# Designing a nanobody against ThiS

The target is the thiamine biosynthesis protein ThiS from Polyangiaceae: MVVIELYGVARLRAGHDHVEVEASSLGEAIQALGARCPALSPHVVEGPRLSPSYLVAVNGRHLTADPDTPLAEGDVVVLLSADAGG

The starting binder is a nanobody: QVQLQESGGGLVAAGGSLRLSCAASGNIDSISITGWYRQAPGKERELVASISPDGDTDYADSVKGRFTISRDNAKNTVYLAMASLKPEDTAVYYCAALEFRGGGGYGRYESVSQYWGQGTQVTVSS

Computed backbone of the complex, before any changes:
């Protein structure tokens, strides 16, 4: 299981702090998140793709936008809406 | 609070080089990941490069081999060295940092905060 932690607008739209999914890649995790939380489509997720307005960090150590990013059992994916820059 | 300040942008001819700096100040004790994003006119913001607290780096495919991210922990400053610049690299470059507070592991952070600089313009002329 991979844990997806939701913050900000994604947390509000999904109604959950986190979701556990089976996934071996970021794209699989995003697709599973959309299936579990339909309210996130299409503004946050669309299939295996995350809106470019979102930041993704894996295990608090790796920023990524690549859906082919590998994920392992017990990984934590942090998902939050990027604040608009000034 | 944390403040991020970018510097080092400007106008440069194609094939040239620039080095951007992102200096962090304020209550910076929990800053974890720092990265550079860019946004060209009419395009969406994209991740360019990131550096972890341990020094692990990651790059967008479009900049691999040309850009290098590095960190000076004594100065709380992250750098983006940009070489072999192309007109396609023209954008506003933003520094961003994430702060993770509380636990780790499954669903355990009490908060995740993000901080952004104001941006620095890079213009590459052909």
């Amino acid at each position: 299981m991979v844990v997806i932690e939701l913050y900000g607008v994604a947390r509000l739209r999904a109604g959950h702090d986190h979701v556990e999914v089976e996934a071996s890649s970021l794209g699989e995790a995003i697709q599973a998140l959309g299936a579990r939380c339909p309210a996130l489509s299409p503004h946050v997720v669309e299939g295996p793709r995350l809106s470019p307005s979102y930041l993704v960090a894996v295990n608090g150590r790796h920023l990524t936008a690549d859906p082919d990013t590998p994920l392992a059992e017990g990984d934590v994916v942090v998902l939050l809406s990027a604040d608009a820059g000034g | 609070q944390v403040q991020l300040q970018e510097s080092g942008g400007g106008l440069v001819a194609a094939g040239g080089s620039l080095r951007l700096s992102c200096a962090a100040s304020g209550n910076i004790d929990s800053i974890s990941i720092t990265g550079w994003y860019r946004q060209a006119p009419g395009k969406e913001r994209e991740l360019v490069a990131s550096i972890s607290p341990d020094g692990d780096t990651d790059y967008a495919d479009s900049v691999k081999g040309r850009f290098t991210i590095s960190r000076d922990n004594a100065k709380n400053t992250v750098y983006l060295a940009m070489a072999s610049l192309k007109p396609e690299d023209t954008a506003v470059y933003y520094c961003a940092a994430l702060e993770f507070r509380g636990g780790g592991g499954y669903g355990r952070y009490e908060s995740v905060s993000q901080y952004w600089g104001q941006g620095t313009q890079v213009t590459v002329s052909s």

The site spans target strands and loops, with hydrophobic Leu55, Leu63, Val78 and Leu80, aromatic Tyr7, and polar Glu5, Arg61 and His62. The binder's CDR1 and CDR2 loops meet the stretch from Gly60 to Leu63, CDR3 reaches Glu5, Tyr7, Val78 and Leu80, and framework residues also take part. Numbering is sequential along each chain, not by an antibody scheme.

All structures and outcomes here are computed, not measured in an assay. Each step mutates the best design so far and is compared with it.

## Step 1

Problem: What happens with tyrosine in place of Ile33 in CDR1?

Solution: Predicted affinity decreases, so the starting design stays. Ile33 packs against the target's Gly60, Arg61 and Leu63, whereas the tyrosine variant cannot be placed reliably. The ring may be too large for this spot.

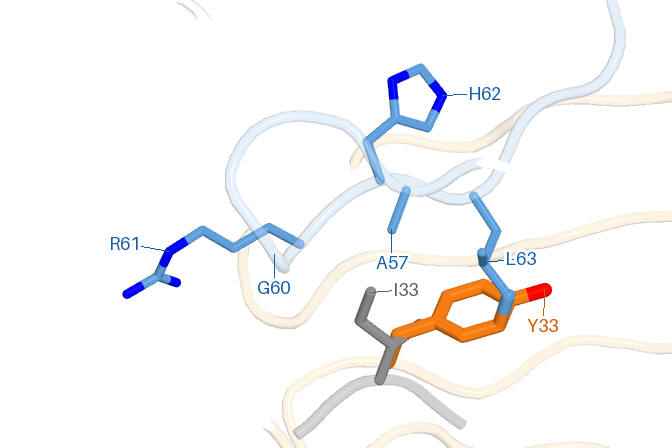
Tyrosine in place of Ile33 near target Gly60, Arg61 and Leu63, with the old side chain gray, the new one orange and target residues blue. Throughout, dashed lines are the polar contacts of just the one model drawn; the discussion ignores those that don't recur across predictions.

## Step 2

Problem: How does proline in place of Gly107 in CDR3 fare?

Solution: It gives a predicted gain and is carried forward. Glycine only grazes the target's Glu5, while proline packs against Glu5 and Asp17. Nearby, binder Tyr106 meets target His18, Arg108 meets Val76, and the backbone of Tyr109 hydrogen-bonds to Glu5, although Ser32 loses its bond to target Gly60. Proline restricts the backbone and may hold the loop in a suitable shape.

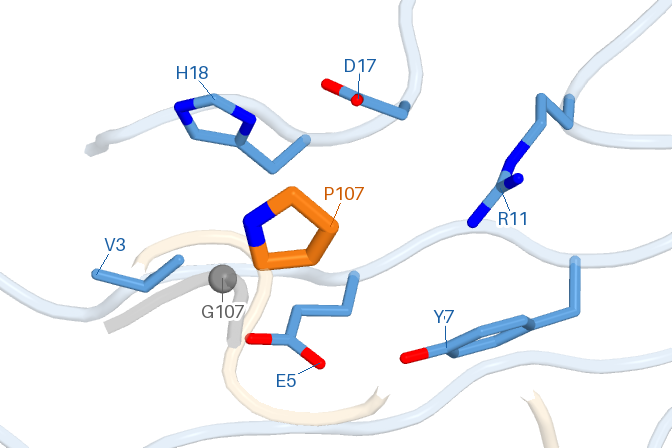
Proline in place of Gly107, with target Glu5, Asp17 and His18.

## Step 3

Problem: What does threonine in place of Ser32 in CDR1 do?

Solution: It is predicted to impair binding and is dropped. Serine brushes the target's Gly60, and threonine makes no lasting contact. So small a difference hardly explains the loss.

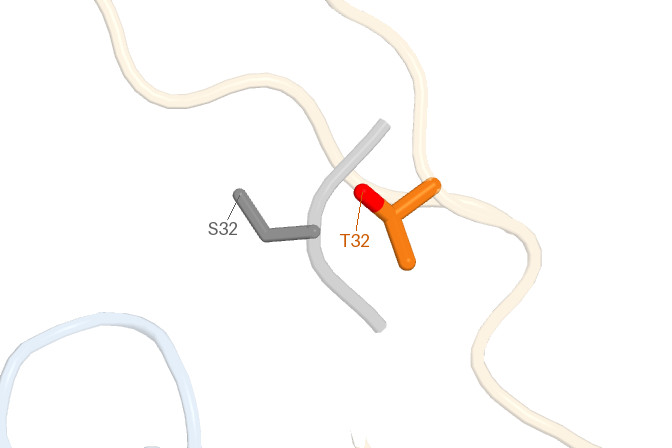
Threonine in place of Ser32, with the old binder laid onto the new pose and no target residue close enough to draw.

## Step 4

Problem: What follows from glutamate in place of Ser32 and asparagine in place of Pro107?

Solution: The pair brings a predicted loss and is discarded. The variant's pose is uncertain. Asparagine gives up the rigid ring that lay against target Glu5 and Asp17, and glutamate adds charge near Gly60; either could be responsible.

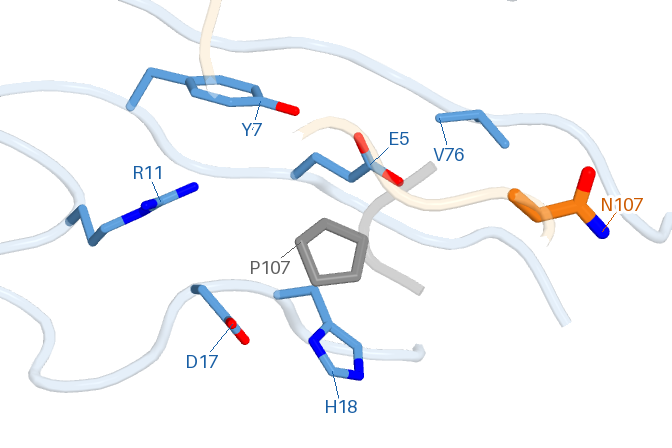
Asparagine in place of Pro107, laid onto the earlier pose near target Glu5 and Asp17.

## Step 5

Problem: How does CDR3 respond to methionine in place of Tyr109 and aspartate in place of Ser111?

Solution: Predicted affinity decreases sharply, and neither is kept. Tyr109 packs on target Val78 and bonds through its backbone to Glu5 and Tyr7, while Ser111 only skims Tyr7. With no dependable pose for the variant, the missing ring is a plausible but unproven cause.

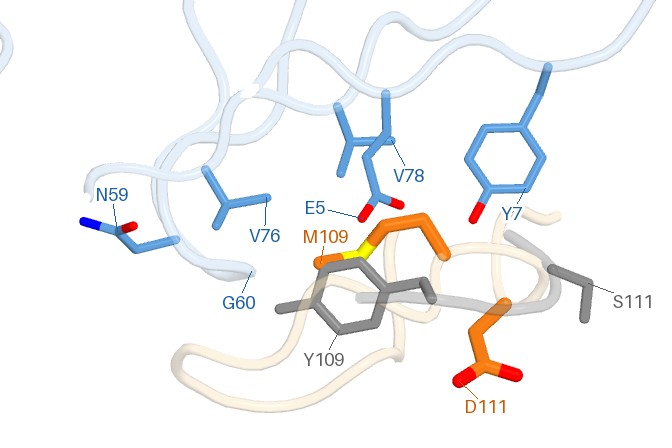
Methionine in place of Tyr109 and aspartate in place of Ser111, with target Glu5, Tyr7 and Val78.

## Step 6

Problem: What comes of threonine in place of Ser32, serine in place of Pro53 in CDR2, and isoleucine in place of Gln114 in CDR3?

Solution: Together they are predicted to improve binding, and all are carried forward. Gln114 bonded to the target backbone at Ser81 and Asp83; isoleucine instead packs on Leu55, a suitably nonpolar partner. Thr32 bonds to the backbone of target Gly60, and position 53 stays out of contact. Binder Arg45, Asp56 and Leu98 gain contacts with Pro52, His62 and Leu80, respectively. Since Thr32 alone gave a loss in step 3, its companions probably matter.

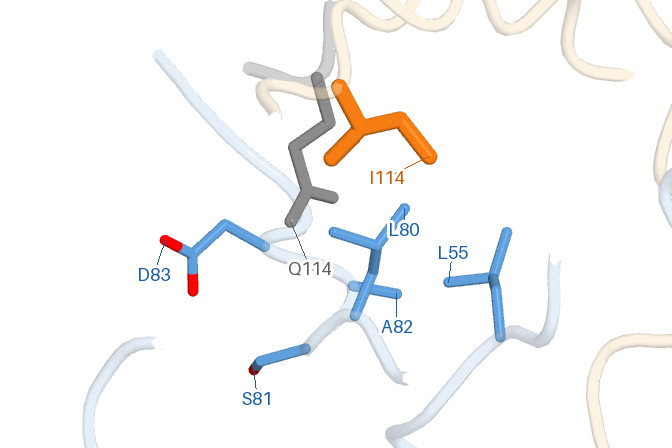
Isoleucine in place of Gln114, with target Leu55, Leu80, Ser81 and Asp83.

## Step 7

Problem: In CDR2, what is the effect of aspartate in place of Ser50 and threonine in place of Ser52?

Solution: Predicted affinity decreases, so both are dropped. Position 50 trades packing on target Leu63 for a salt bridge with Arg61, which position 52 still touches. The pose shifts: new contacts form along Arg61 to Leu63, but binder Ile33 leaves Gly60 and Leu63, and Thr32 loses its hydrogen bond. The salt bridge apparently does not repay that disruption.

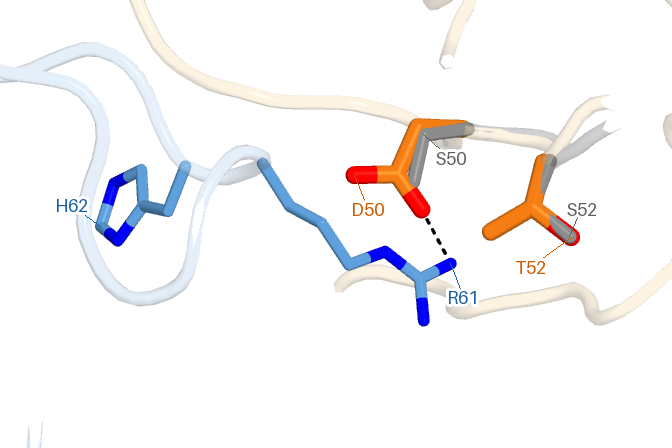
Aspartate in place of Ser50 and threonine in place of Ser52, near target Arg61 and His62, with the old binder laid onto the new pose.

## Step 8

Problem: How do tryptophan in place of Ser50 and threonine in place of Tyr109 perform?

Solution: The result is a large predicted loss, and neither stays. No trustworthy pose emerges. Tryptophan may crowd target Leu63, where serine fits, and threonine may be too short to cover Val78.

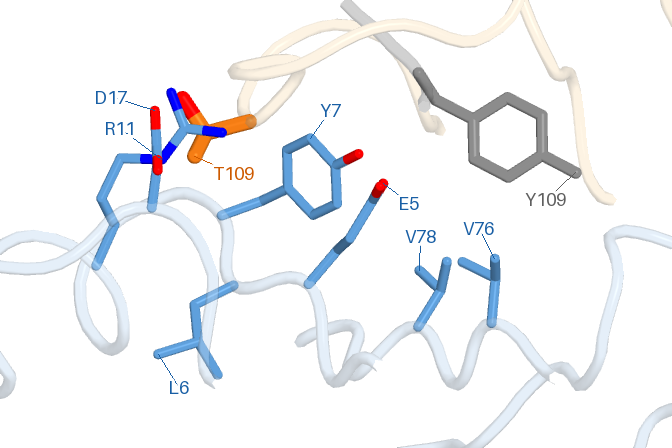
Threonine in place of Tyr109, laid onto the earlier pose near target Glu5, Tyr7 and Val78.

## Step 9

Problem: What happens with glutamate in place of Asp54 in CDR2 and valine in place of Glu99 in CDR3?

Solution: Predicted affinity increases, and this becomes the best design so far. Glu54 keeps aspartate's packing and salt bridge with target Arg61, while position 99 remains off the interface. Binder Asp56 now packs on Arg61 and Phe100 on Ala57, though Thr32 loses its bond to Gly60. The longer acid may suit Arg61, but valine could contribute indirectly.

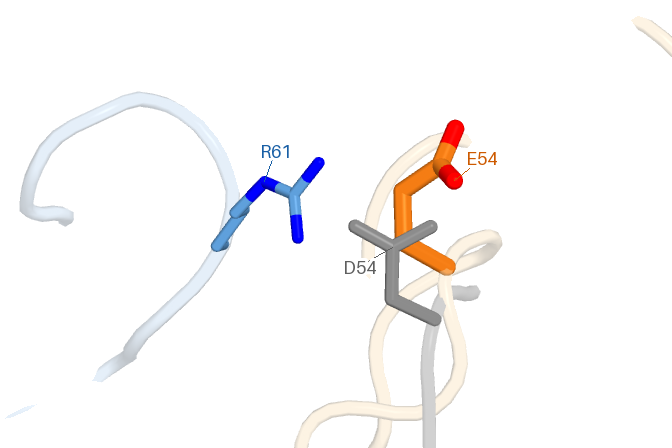
Glutamate in place of Asp54, with target Arg61.

## Step 10

Problem: What about aspartate in place of Glu54, threonine in place of Asp58 in CDR2, and serine in place of Tyr106 in CDR3?

Solution: The set is predicted to impair binding and is discarded. Asp54 keeps the salt bridge, but neither it nor Asp56 packs on target Arg61. Thr58 swaps a hydrogen bond to His62 for one to the Leu63 backbone. Ser106 scarcely reaches His18, whereas tyrosine covered both it and target Val3. The thinner packing may explain the loss.

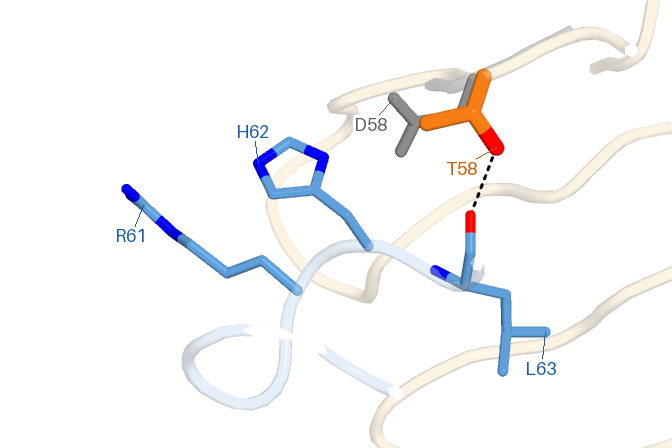
Threonine in place of Asp58, with target Arg61, His62 and Leu63.

## Step 11

Problem: What follows from isoleucine in place of Asp56 in CDR2 and histidine in place of Ile114?

Solution: A large predicted loss rules the pair out, and the pose is unresolved. Isoleucine cannot replace the salt bridge from Asp56 to target Arg61, and polar histidine may suit Leu55 and Leu80 poorly.

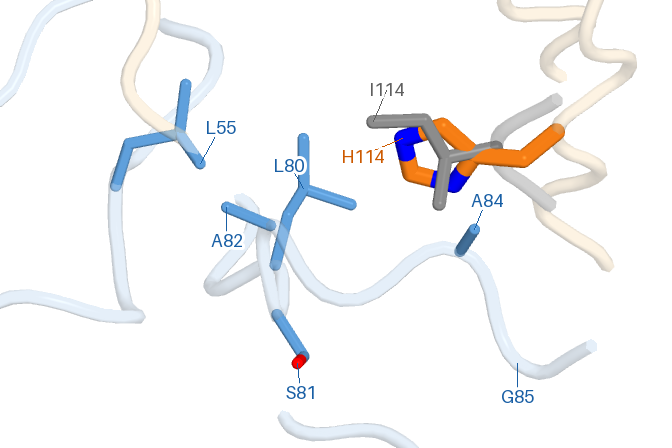
Histidine in place of Ile114, with target Leu55 and Leu80.

## Step 12

Problem: How does CDR3 take isoleucine in place of Arg108 and serine in place of Tyr109?

Solution: Predicted affinity decreases steeply, so both are dropped. The original residues pack on target Val76 and Val78 and bond through their backbones to Glu5 and Tyr7. The variant has no reliable pose; shorter side chains may leave this segment unsupported.

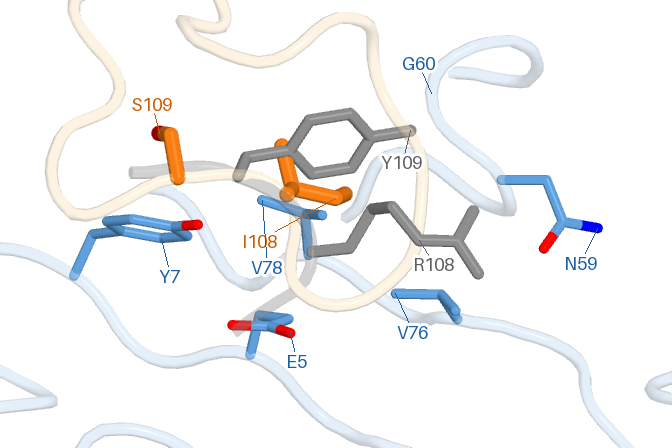
Isoleucine in place of Arg108 and serine in place of Tyr109, with target Glu5, Tyr7, Val76 and Val78.

## Step 13

Problem: What do threonine in place of Ser52 and leucine in place of Arg108 do?

Solution: They are predicted to impair binding severely and are not kept. Leu108 retains the backbone bond to target Glu5 but loses Val76. Thr52 still touches Arg61, yet binder Glu54 and Asp56 stop packing on it, and Asp56 also leaves His62. Both ends of the interface seem to suffer.

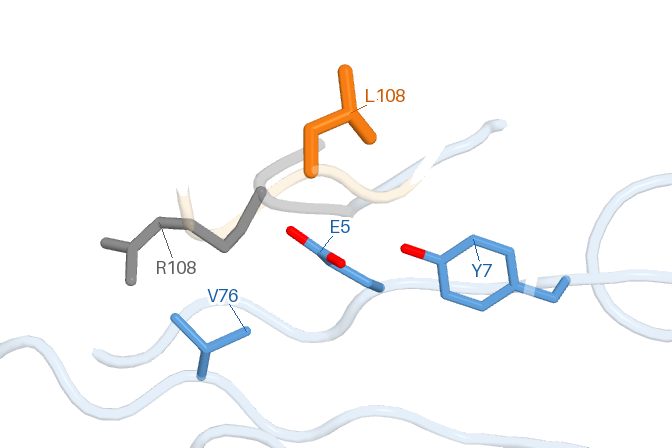
Leucine in place of Arg108, with target Glu5, Tyr7 and Val76.

## Step 14

Problem: In CDR3, what comes of leucine in place of Phe100 and proline in place of Gly102?

Solution: The pair yields a predicted gain and is carried forward. Phenylalanine packed on target Ala57, Gly60 and Val78, which leucine only grazes. Position 102 has no stable contact either way, and binder Thr32 now packs on Gly60. These contacts do not explain the gain, though proline may stiffen the loop.

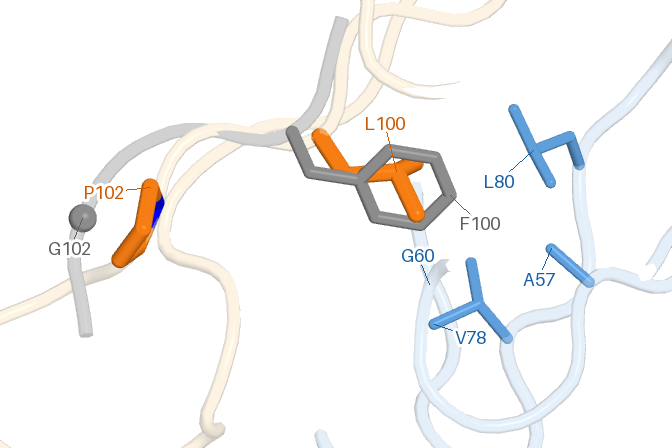
Leucine in place of Phe100 and proline in place of Gly102, with target Ala57, Gly60 and Val78.

## Step 15

Problem: How does arginine in place of Ser111 fare?

Solution: Predicted affinity is essentially unchanged, and serine stays. Both side chains merely brush target Tyr7, suggesting a peripheral position.

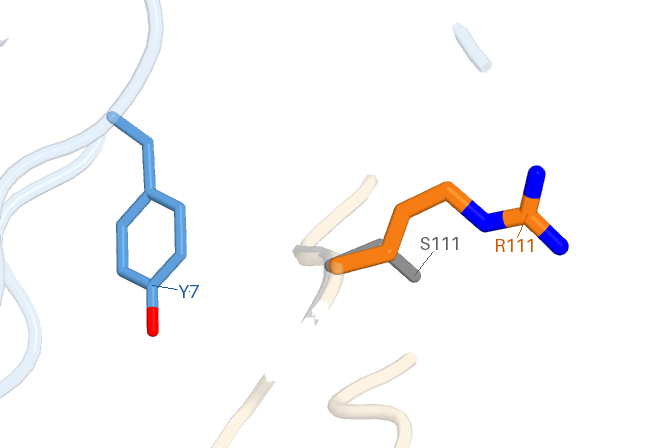
Arginine in place of Ser111, with target Tyr7.

## Step 16

Problem: What is the effect of tyrosine in place of Asp58?

Solution: It brings a predicted loss and is dropped. Tyrosine packs on target His62 and Thr64 but lacks aspartate's hydrogen bond to His62. Binder Ser50 gains a bond to the Leu63 backbone, while Glu54, Asp56 and Leu98 lose packing on Arg61, His62 and Leu63, respectively. The ring probably displaces its neighbors.

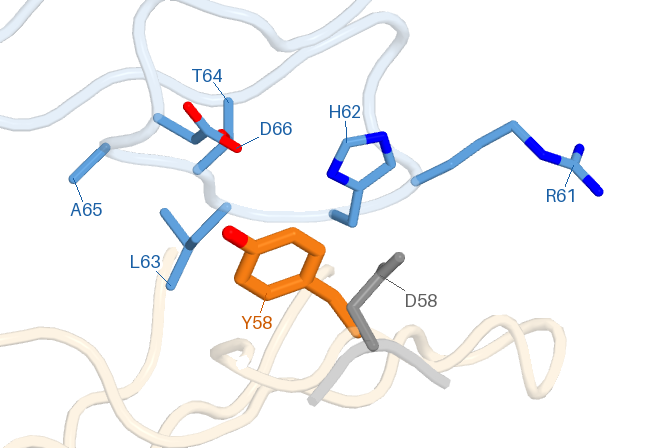
Tyrosine in place of Asp58, with target His62, Leu63 and Thr64.

## Step 17

Problem: What happens with lysine in place of Ile33, threonine in place of Asp58, and phenylalanine in place of Leu98 in CDR3?

Solution: Predicted affinity decreases greatly, and none is kept. The pose is too uncertain to read. Lysine may be repelled by target Arg61, threonine may forfeit the His62 bond, and phenylalanine may crowd Leu63 and Leu80, where leucine packs.

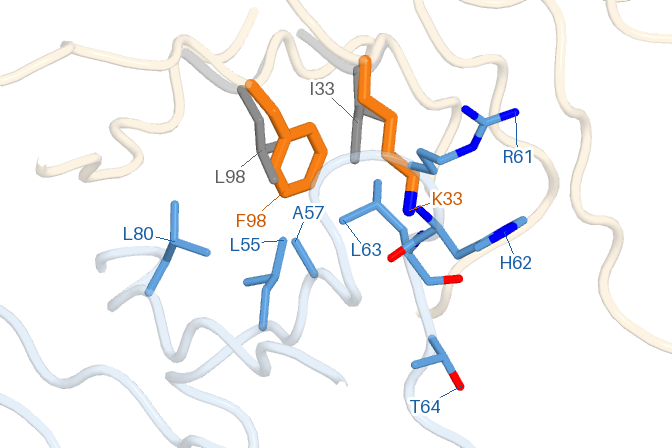
Lysine in place of Ile33 and phenylalanine in place of Leu98, laid onto the earlier pose near target Arg61, Leu63 and Leu80.

## What this target wants

The best design overall comes from step 14. It carries Thr32, Ser53, Glu54, Val99, Leu100, Pro102, Pro107 and Ile114, and shows a large predicted gain over the start, with a confidently modelled interface.

Its sequence is: QVQLQESGGGLVAAGGSLRLSCAASGNIDSITITGWYRQAPGKERELVASISSEGDTDYADSVKGRFTISRDNAKNTVYLAMASLKPEDTAVYYCAALVLRPGGGYPRYESVSIYWGQGTQVTVSS

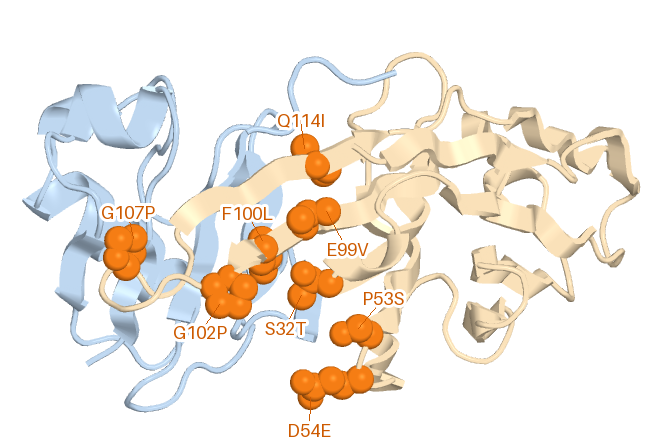
The final complex, with the target pale blue, the binder pale orange and side chains that differ from the start as orange spheres.

The predictions favor acidic binder residues at 54, 56 and 58 facing the target's Arg61 and His62, with small serines at 50 and 52. They favor aliphatic side chains at 33, 98 and 114 against target Leu63, Leu80 and Leu55, supported by framework Tyr37 and Leu47. Along target Glu5, Tyr7, Val76 and Val78, they favor Pro107 followed by long Arg108 and aromatic Tyr109, whose backbones supply hydrogen bonds.

The clearest things to avoid are tyrosine at 33 or 58, each a predicted loss on its own. Every variant replacing Arg108 or Tyr109 shows a large predicted loss, and bulk or charge at 50 also fares poorly, though these mutations always came with others.